User: The target is translation initiation factor IF-1 from Oceaniferula.

Target sequence: MFDPPITTTGTINDTSRKPTYDVTLPNGKIIIGHLPKSQAPLREVLQSGDVVNLELTPYDLEKARIVGVVSSSDVTSDQAPA

Starting antibody Fv, numbered sequentially along each chain: VH: QVQLQQSGADLVRPGASVKLSCTASGFTIDKEFMHWVKQRPEQGLEWIGRILPLIDDTKYAPKFQDKATLTADTSSNTAYLQLSSLTSEDTAVYYCGRLPPPDSWGQGTTLTVSS VL: DIVMTQSQKLMSTSVGDRVSITCKASQIISNYVAWYQQKPGQSPKPLIYLASNRHTGVPDRFTGSGSGTDFTLTINNVQSDDLADYFCLQDYNEVFTFGAGTKLELK

In silico complex, binder last:
Amino acid sequence: MFDPPITTTGTINDTSRKPTYDVTLPNGKIIIGHLPKSQAPLREVLQSGDVVNLELTPYDLEKARIVGVVSSSDVTSDQAPA
Amino acid sequence: QVQLQQSGADLVRPGASVKLSCTASGFTIDKEFMHWVKQRPEQGLEWIGRILPLIDDTKYAPKFQDKATLTADTSSNTAYLQLSSLTSEDTAVYYCGRLPPPDSWGQGTTLTVSS
Amino acid sequence: DIVMTQSQKLMSTSVGDRVSITCKASQIISNYVAWYQQKPGQSPKPLIYLASNRHTGVPDRFTGSGSGTDFTLTINNVQSDDLADYFCLQDYNEVFTFGAGTKLELK
Repeated sequence: MFDPPITTTGTINDTSRKPTYDVTLPNGKIIIGHLPKSQAPLREVLQSGDVVNLELTPYDLEKARIVGVVSSSDVTSDQAPA
Repeated sequence: QVQLQQSGADLVRPGASVKLSCTASGFTIDKEFMHWVKQRPEQGLEWIGRILPLIDDTKYAPKFQDKATLTADTSSNTAYLQLSSLTSEDTAVYYCGRLPPPDSWGQGTTLTVSS
Repeated sequence: DIVMTQSQKLMSTSVGDRVSITCKASQIISNYVAWYQQKPGQSPKPLIYLASNRHTGVPDRFTGSGSGTDFTLTINNVQSDDLADYFCLQDYNEVFTFGAGTKLELK
């Protein structure tokens, strides 16, 4: 019936407009990420270059929810974020 | 690879305080929300609170505001739950974890409060 | 606090059945619901996040649905390994709350 949500990772590009962020997807596209209410304190710690987990809906691929931060230890050293 | 290793079972007297530990491996806790959950025998899960270690930002469920204190030591990659003025109602298994994704749960620490 | 109500404390089922476990929020919480499975003596196992997303390694027979206030965990083709306690959790705001749990047992 409904298309499932799309999950991916993204790299924080710019934090000047928190609590929304420009996030670079693996394909290079920049979309708007937002922090959910439960994660509000992350606005004090997120930096450019941080990798986050994202959820996009099939009906709006220009916006995503930030689901959590990806620790550098959660990815292989070959795939470390820039 | 990701693990949360909790401190061992503990038996304490009423009125005492206890400090439970949760050490992470496979990730650093600095920018992660570290949560604590209580489960009394044959009971459901109760959310105690969470900490964001890098900035020492804490939030507690109202029931635990005067019972629990969350701290963390980023240099040892360890989160702590301190429980004060222990009573028999504090007898439970205590879990640490990341919630929600990424989800990681520790093995639980059994605390028994007995005279 | 947001109250999460699981109206059925105990559900009896048979292997192969389809079971729906419900959870109702005391206010609109969008889709900020997670589901956990717990077997005796074990830590809770994450099943679903954001109402409908399966965690890695969770079989396709587990599906989550709902938005707003009414949420459902559906288990298709119940296996004996699925007999456990199931808890919903809201993560809408900074104070999380669990439902009281639903025990699924073999009839």

Reply: Every structure and binding effect here is predicted, not measured.

User: The first step combines L:Y49H, L:Y92S and L:N93M. Framework L:Tyr49 rests on target Val67; in CDR-L3, L:Tyr92 packs and hydrogen-bonds with Lys37, while L:Asn93 grazes Lys37 and Ser38. Would you expect this to destabilise the complex?

Reply: Yes, it is likely destabilised. L:His49 hydrogen-bonds to target Glu55, but L:Ser92 and L:Met93 only brush Lys37 and Ser38. Lost aromatic packing may be the cost, though the mutations cannot be separated.

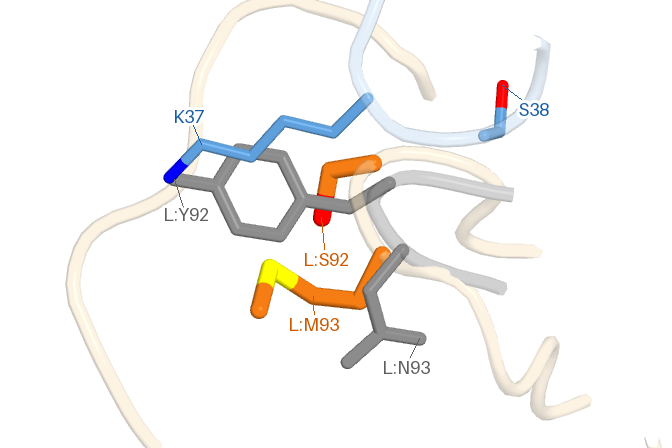
L:Y92S and L:N93M beside target Lys37 and Ser38, with old side chains gray, new ones orange and target residues blue. Each close-up shows one of several predicted models, with close polar atoms joined by dashes; the discussion ignores those that don't recur across predictions.

User: H:Thr28 in CDR-H1 lightly touches target Ser71 and Ser73. Does binding rise after H:T28S?

Reply: No, predicted binding falls. H:Ser28 holds no lasting contact, although the H:Gly26 backbone gains a hydrogen bond to target Ser73. Threonine's methyl may help seat the loop.

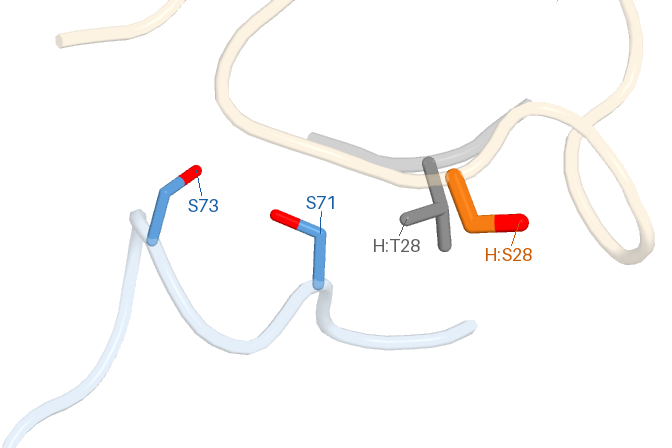
H:T28S near target Ser71 and Ser73.

User: H:Arg50 in CDR-H2 grazes target Pro41, and L:Asn31 in CDR-L1 hydrogen-bonds to Arg65. Say whether H:R50K with L:N31W raises binding.

Reply: It doesn't; it lowers predicted binding. H:Lys50 bonds to the target's Ser38 backbone and L:Trp31 lies against Pro5 and Arg65. However, H:Pro101 leaves Val67 and L:Asn53 loses its bond to Glu55, which may outweigh those gains.

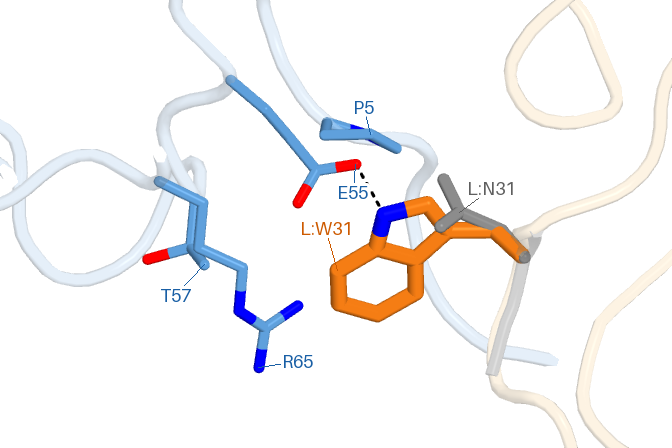
L:N31W near target Pro5, Glu55, Thr57 and Arg65, with the old binder overlaid on the new pose.

User: L:Asp91 in CDR-L3 hydrogen-bonds through its backbone to target Ser38. Would you expect L:D91M to destabilise the complex?

Reply: Yes, it probably does. The backbone bond survives and L:Asn31 gains one to target Glu55, but the H:Pro101 and L:Asn53 contacts vanish again. The effect seems indirect, perhaps through loop positioning.

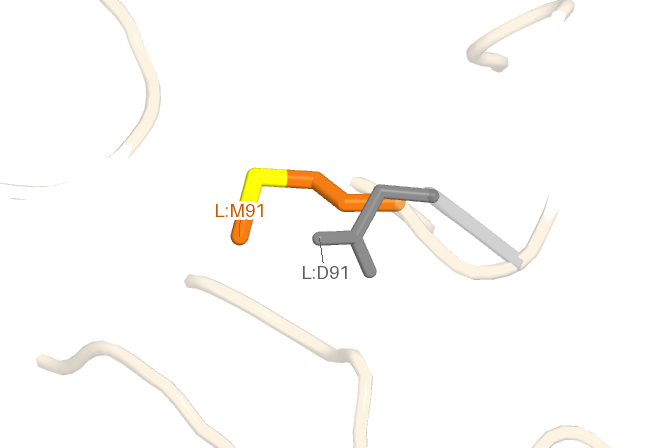
L:D91M, with no target residue close enough to draw.

User: H:Pro102 in CDR-H3 skims target Asn53 and Val69. In CDR-L1, L:Asn31 bonds to Arg65, and L:Tyr32 packs against Pro36 and Arg65, also hydrogen-bonding to the latter. Does binding rise after H:P102Q, L:N31W and L:Y32D?

Reply: Yes, predicted binding rises, and this becomes the baseline. L:Trp31 covers target Phe2 and Pro5, L:Asp32 forms a salt bridge with Arg65 despite nearby Glu55's like charge, and H:Gln102 makes only light contact. Nonpolar packing plus charge pairing plausibly outweighs the hydrogen bonds lost elsewhere. Tryptophan also featured in a losing step, so its partners matter.

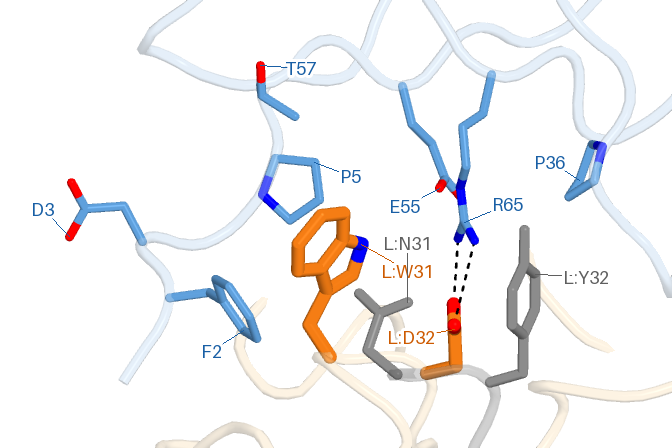
L:N31W and L:Y32D among target Phe2, Pro5, Pro36, Glu55 and Arg65.

User: L:Ser30 in CDR-L1 has no persistent contact, and L:Glu94 in CDR-L3 now grazes target Lys37. Say whether L:S30A with L:E94G raises binding.

Reply: It doesn't; modelled binding drops. L:Ala30 stays clear, L:Gly94 brushes target Ser38, and L:Phe96 comes off that serine. Glycine may loosen the loop while removing an attraction to Lys37.

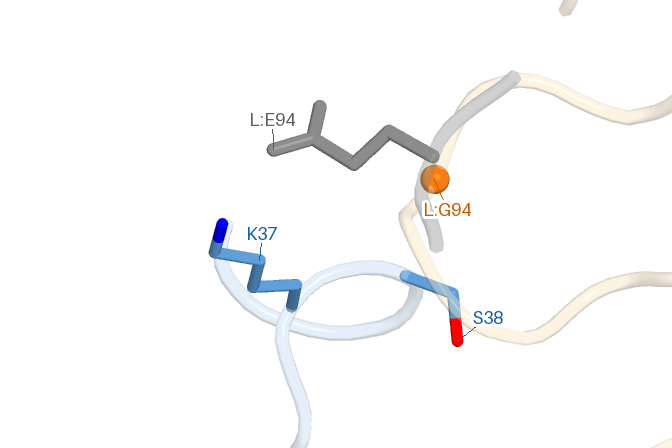
L:E94G beside target Lys37 and Ser38.

User: H:Phe33 in CDR-H1 sits against target Gln39, Pro41 and Leu42, and H:Leu52 in CDR-H2 against Pro41, Leu42 and Val45. Would you expect H:F33E with H:L52M to destabilise the complex?

Reply: Yes, it is likely destabilised severely. No reliable bound arrangement emerges, so new contacts are unknown. A charge against this largely nonpolar helix is the natural suspect, though methionine may contribute.

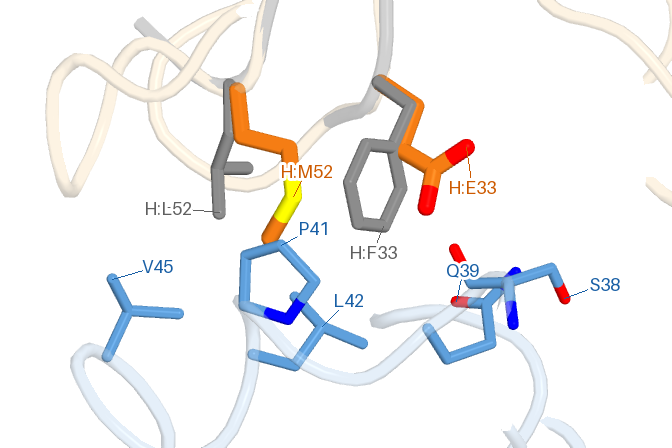
H:F33E and H:L52M overlaid on the earlier pose, near target Gln39, Pro41, Leu42 and Val45.

User: H:Glu32 in CDR-H1 only brushes target Val69. Does binding rise after H:E32Q?

Reply: Yes, it is predicted to rise, giving a new baseline. H:Gln32 hydrogen-bonds to the Val69 backbone, plausibly because an amide can donate where a carboxylate cannot. Further along the target's tail, Ser73 bonds to the H:Gly26 backbone, while Asp74 forms a salt bridge with H:Arg98 and packs against H:Gln102.

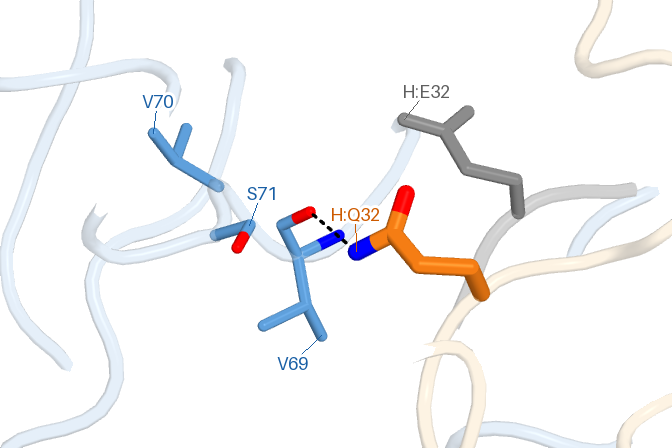
H:E32Q beside target Val69, Val70 and Ser71.

User: L:Trp31 lies on target Phe2 and Pro5. Say whether L:W31M raises binding.

Reply: It doesn't; predicted binding is about flat, so tryptophan stays. L:Met31 keeps target Pro5 but gives up Phe2, suggesting that a sizeable nonpolar side chain suffices without a ring.

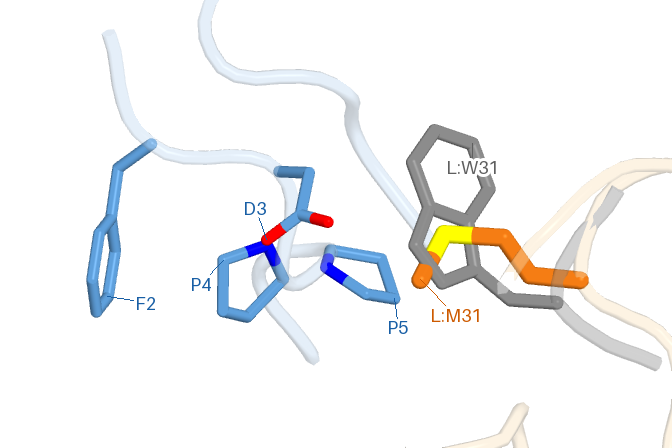
L:W31M beside target Phe2, Asp3, Pro4 and Pro5.

User: H:Ile55 in CDR-H2 contacts target Glu44 and Val45, and L:Trp31 still covers Phe2 and Pro5. Would you expect H:I55L with L:W31N to destabilise the complex?

Reply: Yes, it is likely less stable. H:Leu55 keeps the same partners, while L:Asn31 trades the N-terminal packing for hydrogen bonds to target Glu55 and Arg65. That trade may be unfavorable, but leucine's shape could also matter, and H:Lys31 slips off Val69.

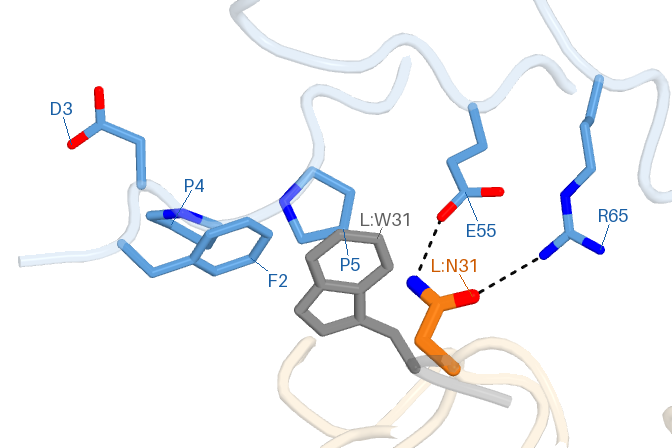
L:W31N near target Phe2, Pro5, Glu55 and Arg65.

User: In CDR-H2, H:Leu54 rests on target Val45 and H:Asp57 on Pro41; L:Asp91 now just skims Ser38. Does binding rise after H:L54F, H:D57G and L:D91E?

Reply: No, computed binding falls. H:Phe54 retains target Val45 and L:Glu91 makes a backbone bond to Ser38, but H:Gly57 loses Pro41, and H:Lys31 its bond to the Val45 backbone. A disturbed fit along the helix is possible, with no single mutation clearly responsible.

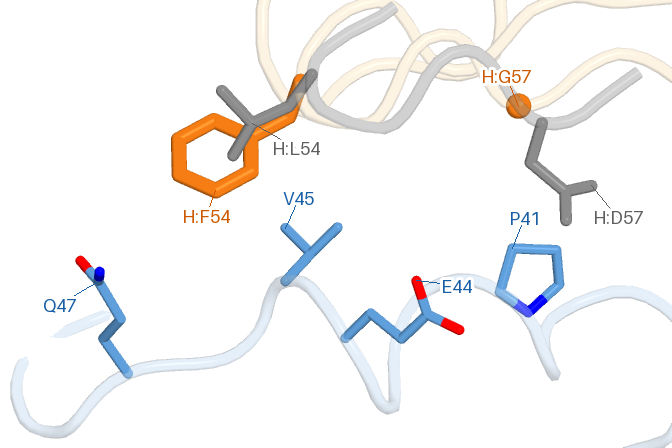
H:L54F and H:D57G near target Pro41, Glu44, Val45 and Gln47.

User: H:Leu52 spans target Pro41, Leu42 and Val45, while L:Val95 in CDR-L3 has no stable contact. Say whether H:L52V with L:V95P raises binding.

Reply: It does in the prediction, and both join the baseline. H:Val52 keeps only target Pro41, which H:Ile55 now also reaches; H:Leu54 eases off Val45, and L:Pro95 stays away from the target. These contacts don't explain the gain. Proline might stiffen CDR-L3, or valine let the helix settle.

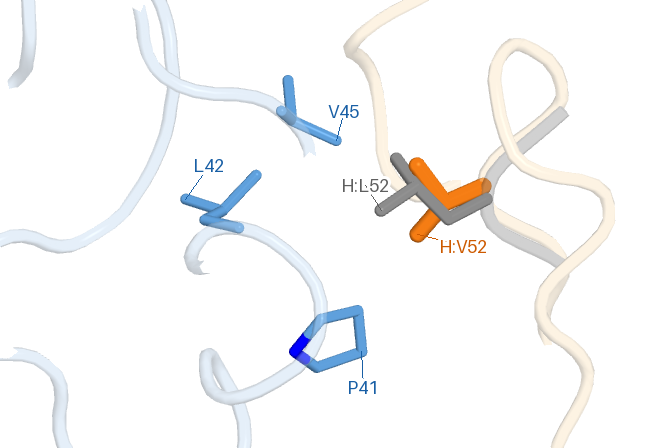
H:L52V beside target Pro41, Leu42 and Val45.

User: H:Lys31 in CDR-H1 packs against target Val45 and Val69, hydrogen-bonds to Gln47 and forms a salt bridge with Asp50. Would you expect H:K31G to destabilise the complex?

Reply: Yes, it is likely destabilised greatly, with no dependable binding geometry left. This lone mutation suggests lysine is an anchor, its hydrocarbon stem suiting the valines and its charged tip the polar residues.

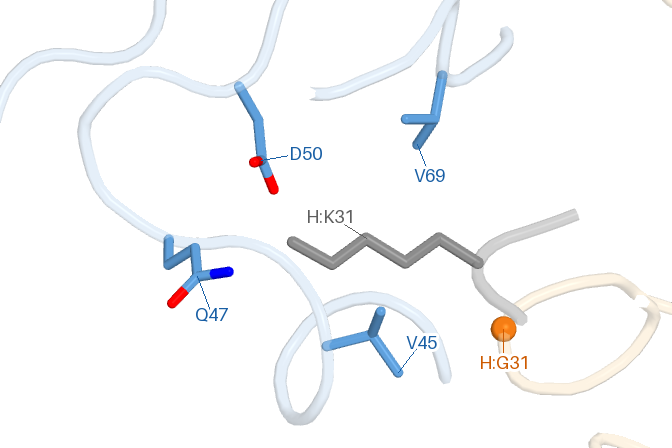
H:K31G near target Val45, Gln47, Asp50 and Val69.

User: H:Leu54 now grazes target Val45, and H:Arg98 in CDR-H3 pairs with Asp74. Does binding rise after H:L54G with H:R98Q?

Reply: No, it is expected to fall. Neither replacement holds the target, and the H:Thr28 backbone loses its bond to Ser71. New hydrogen bonds elsewhere apparently don't compensate; the missing salt bridge is a plausible cause, though not isolated.

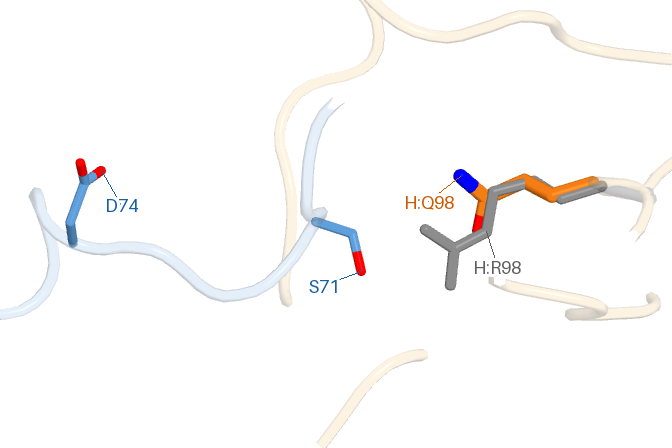
H:R98Q near target Ser71 and Asp74.

User: In CDR-H1, H:Phe27 brushes target Ser71, Ser73 and Asp74, and H:Gln32 bonds to the Val69 backbone. Say whether H:F27Q with H:Q32D raises binding.

Reply: It doesn't; it lowers predicted binding. H:Gln27 merely grazes target Val70, H:Asp32 loses the Val69 bond, and H:Thr28 releases Ser71. Like the original glutamate, aspartate cannot donate that bond, though removing phenylalanine may also unsettle the loop.

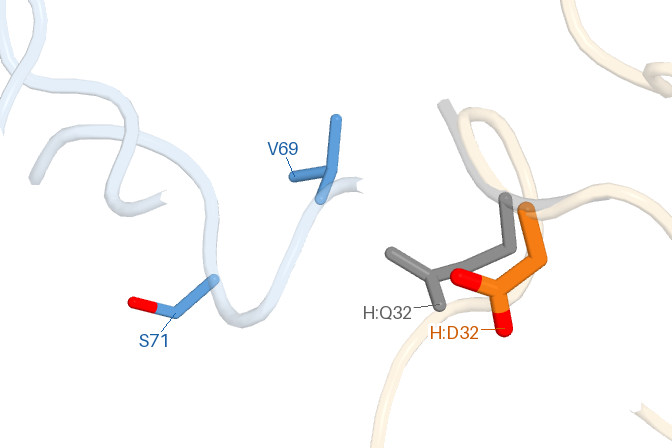
H:Q32D beside target Val69 and Ser71.

User: Which design is best overall, and what does this target want?

Reply: The best carries H:E32Q, H:L52V, H:P102Q, L:N31W, L:Y32D and L:V95P. It is predicted to bind far better than the start, with a confidently modelled interface.

Final sequence: VH: QVQLQQSGADLVRPGASVKLSCTASGFTIDKQFMHWVKQRPEQGLEWIGRIVPLIDDTKYAPKFQDKATLTADTSSNTAYLQLSSLTSEDTAVYYCGRLPPQDSWGQGTTLTVSS VL: DIVMTQSQKLMSTSVGDRVSITCKASQIISWDVAWYQQKPGQSPKPLIYLASNRHTGVPDRFTGSGSGTDFTLTINNVQSDDLADYFCLQDYNEPFTFGAGTKLELK

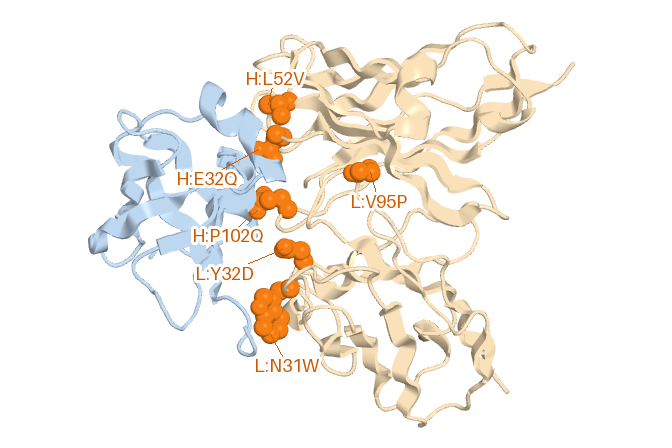
The whole final complex, with the target pale blue, the binder pale orange and side chains differing from the start as orange spheres.

The predictions most clearly favor H:Lys31, long and positive, reaching target Asp50, and H:Gln32, a neutral donor for the Val69 backbone. Along the target's tail, they also support keeping H:Thr28 and, less certainly, H:Arg98 opposite Asp74.

On the Pro41 to Val45 helix, they favor nonpolar side chains: aromatic H:Phe33, compact H:Val52 and H:Ile55. In the light chain, they favor tryptophan or methionine at L:31 against target Pro5, alongside acidic L:Asp32 facing Arg65. Most of this evidence comes from combined mutations, as does that for H:Gln102 and L:Pro95.

They disfavor acids at H:32 and probably H:33, replacing L:Asp91, and glycine at contact positions, above all H:31. Extra hydrogen bonds alone are a poor guide, since several designs gain them while predicted binding falls.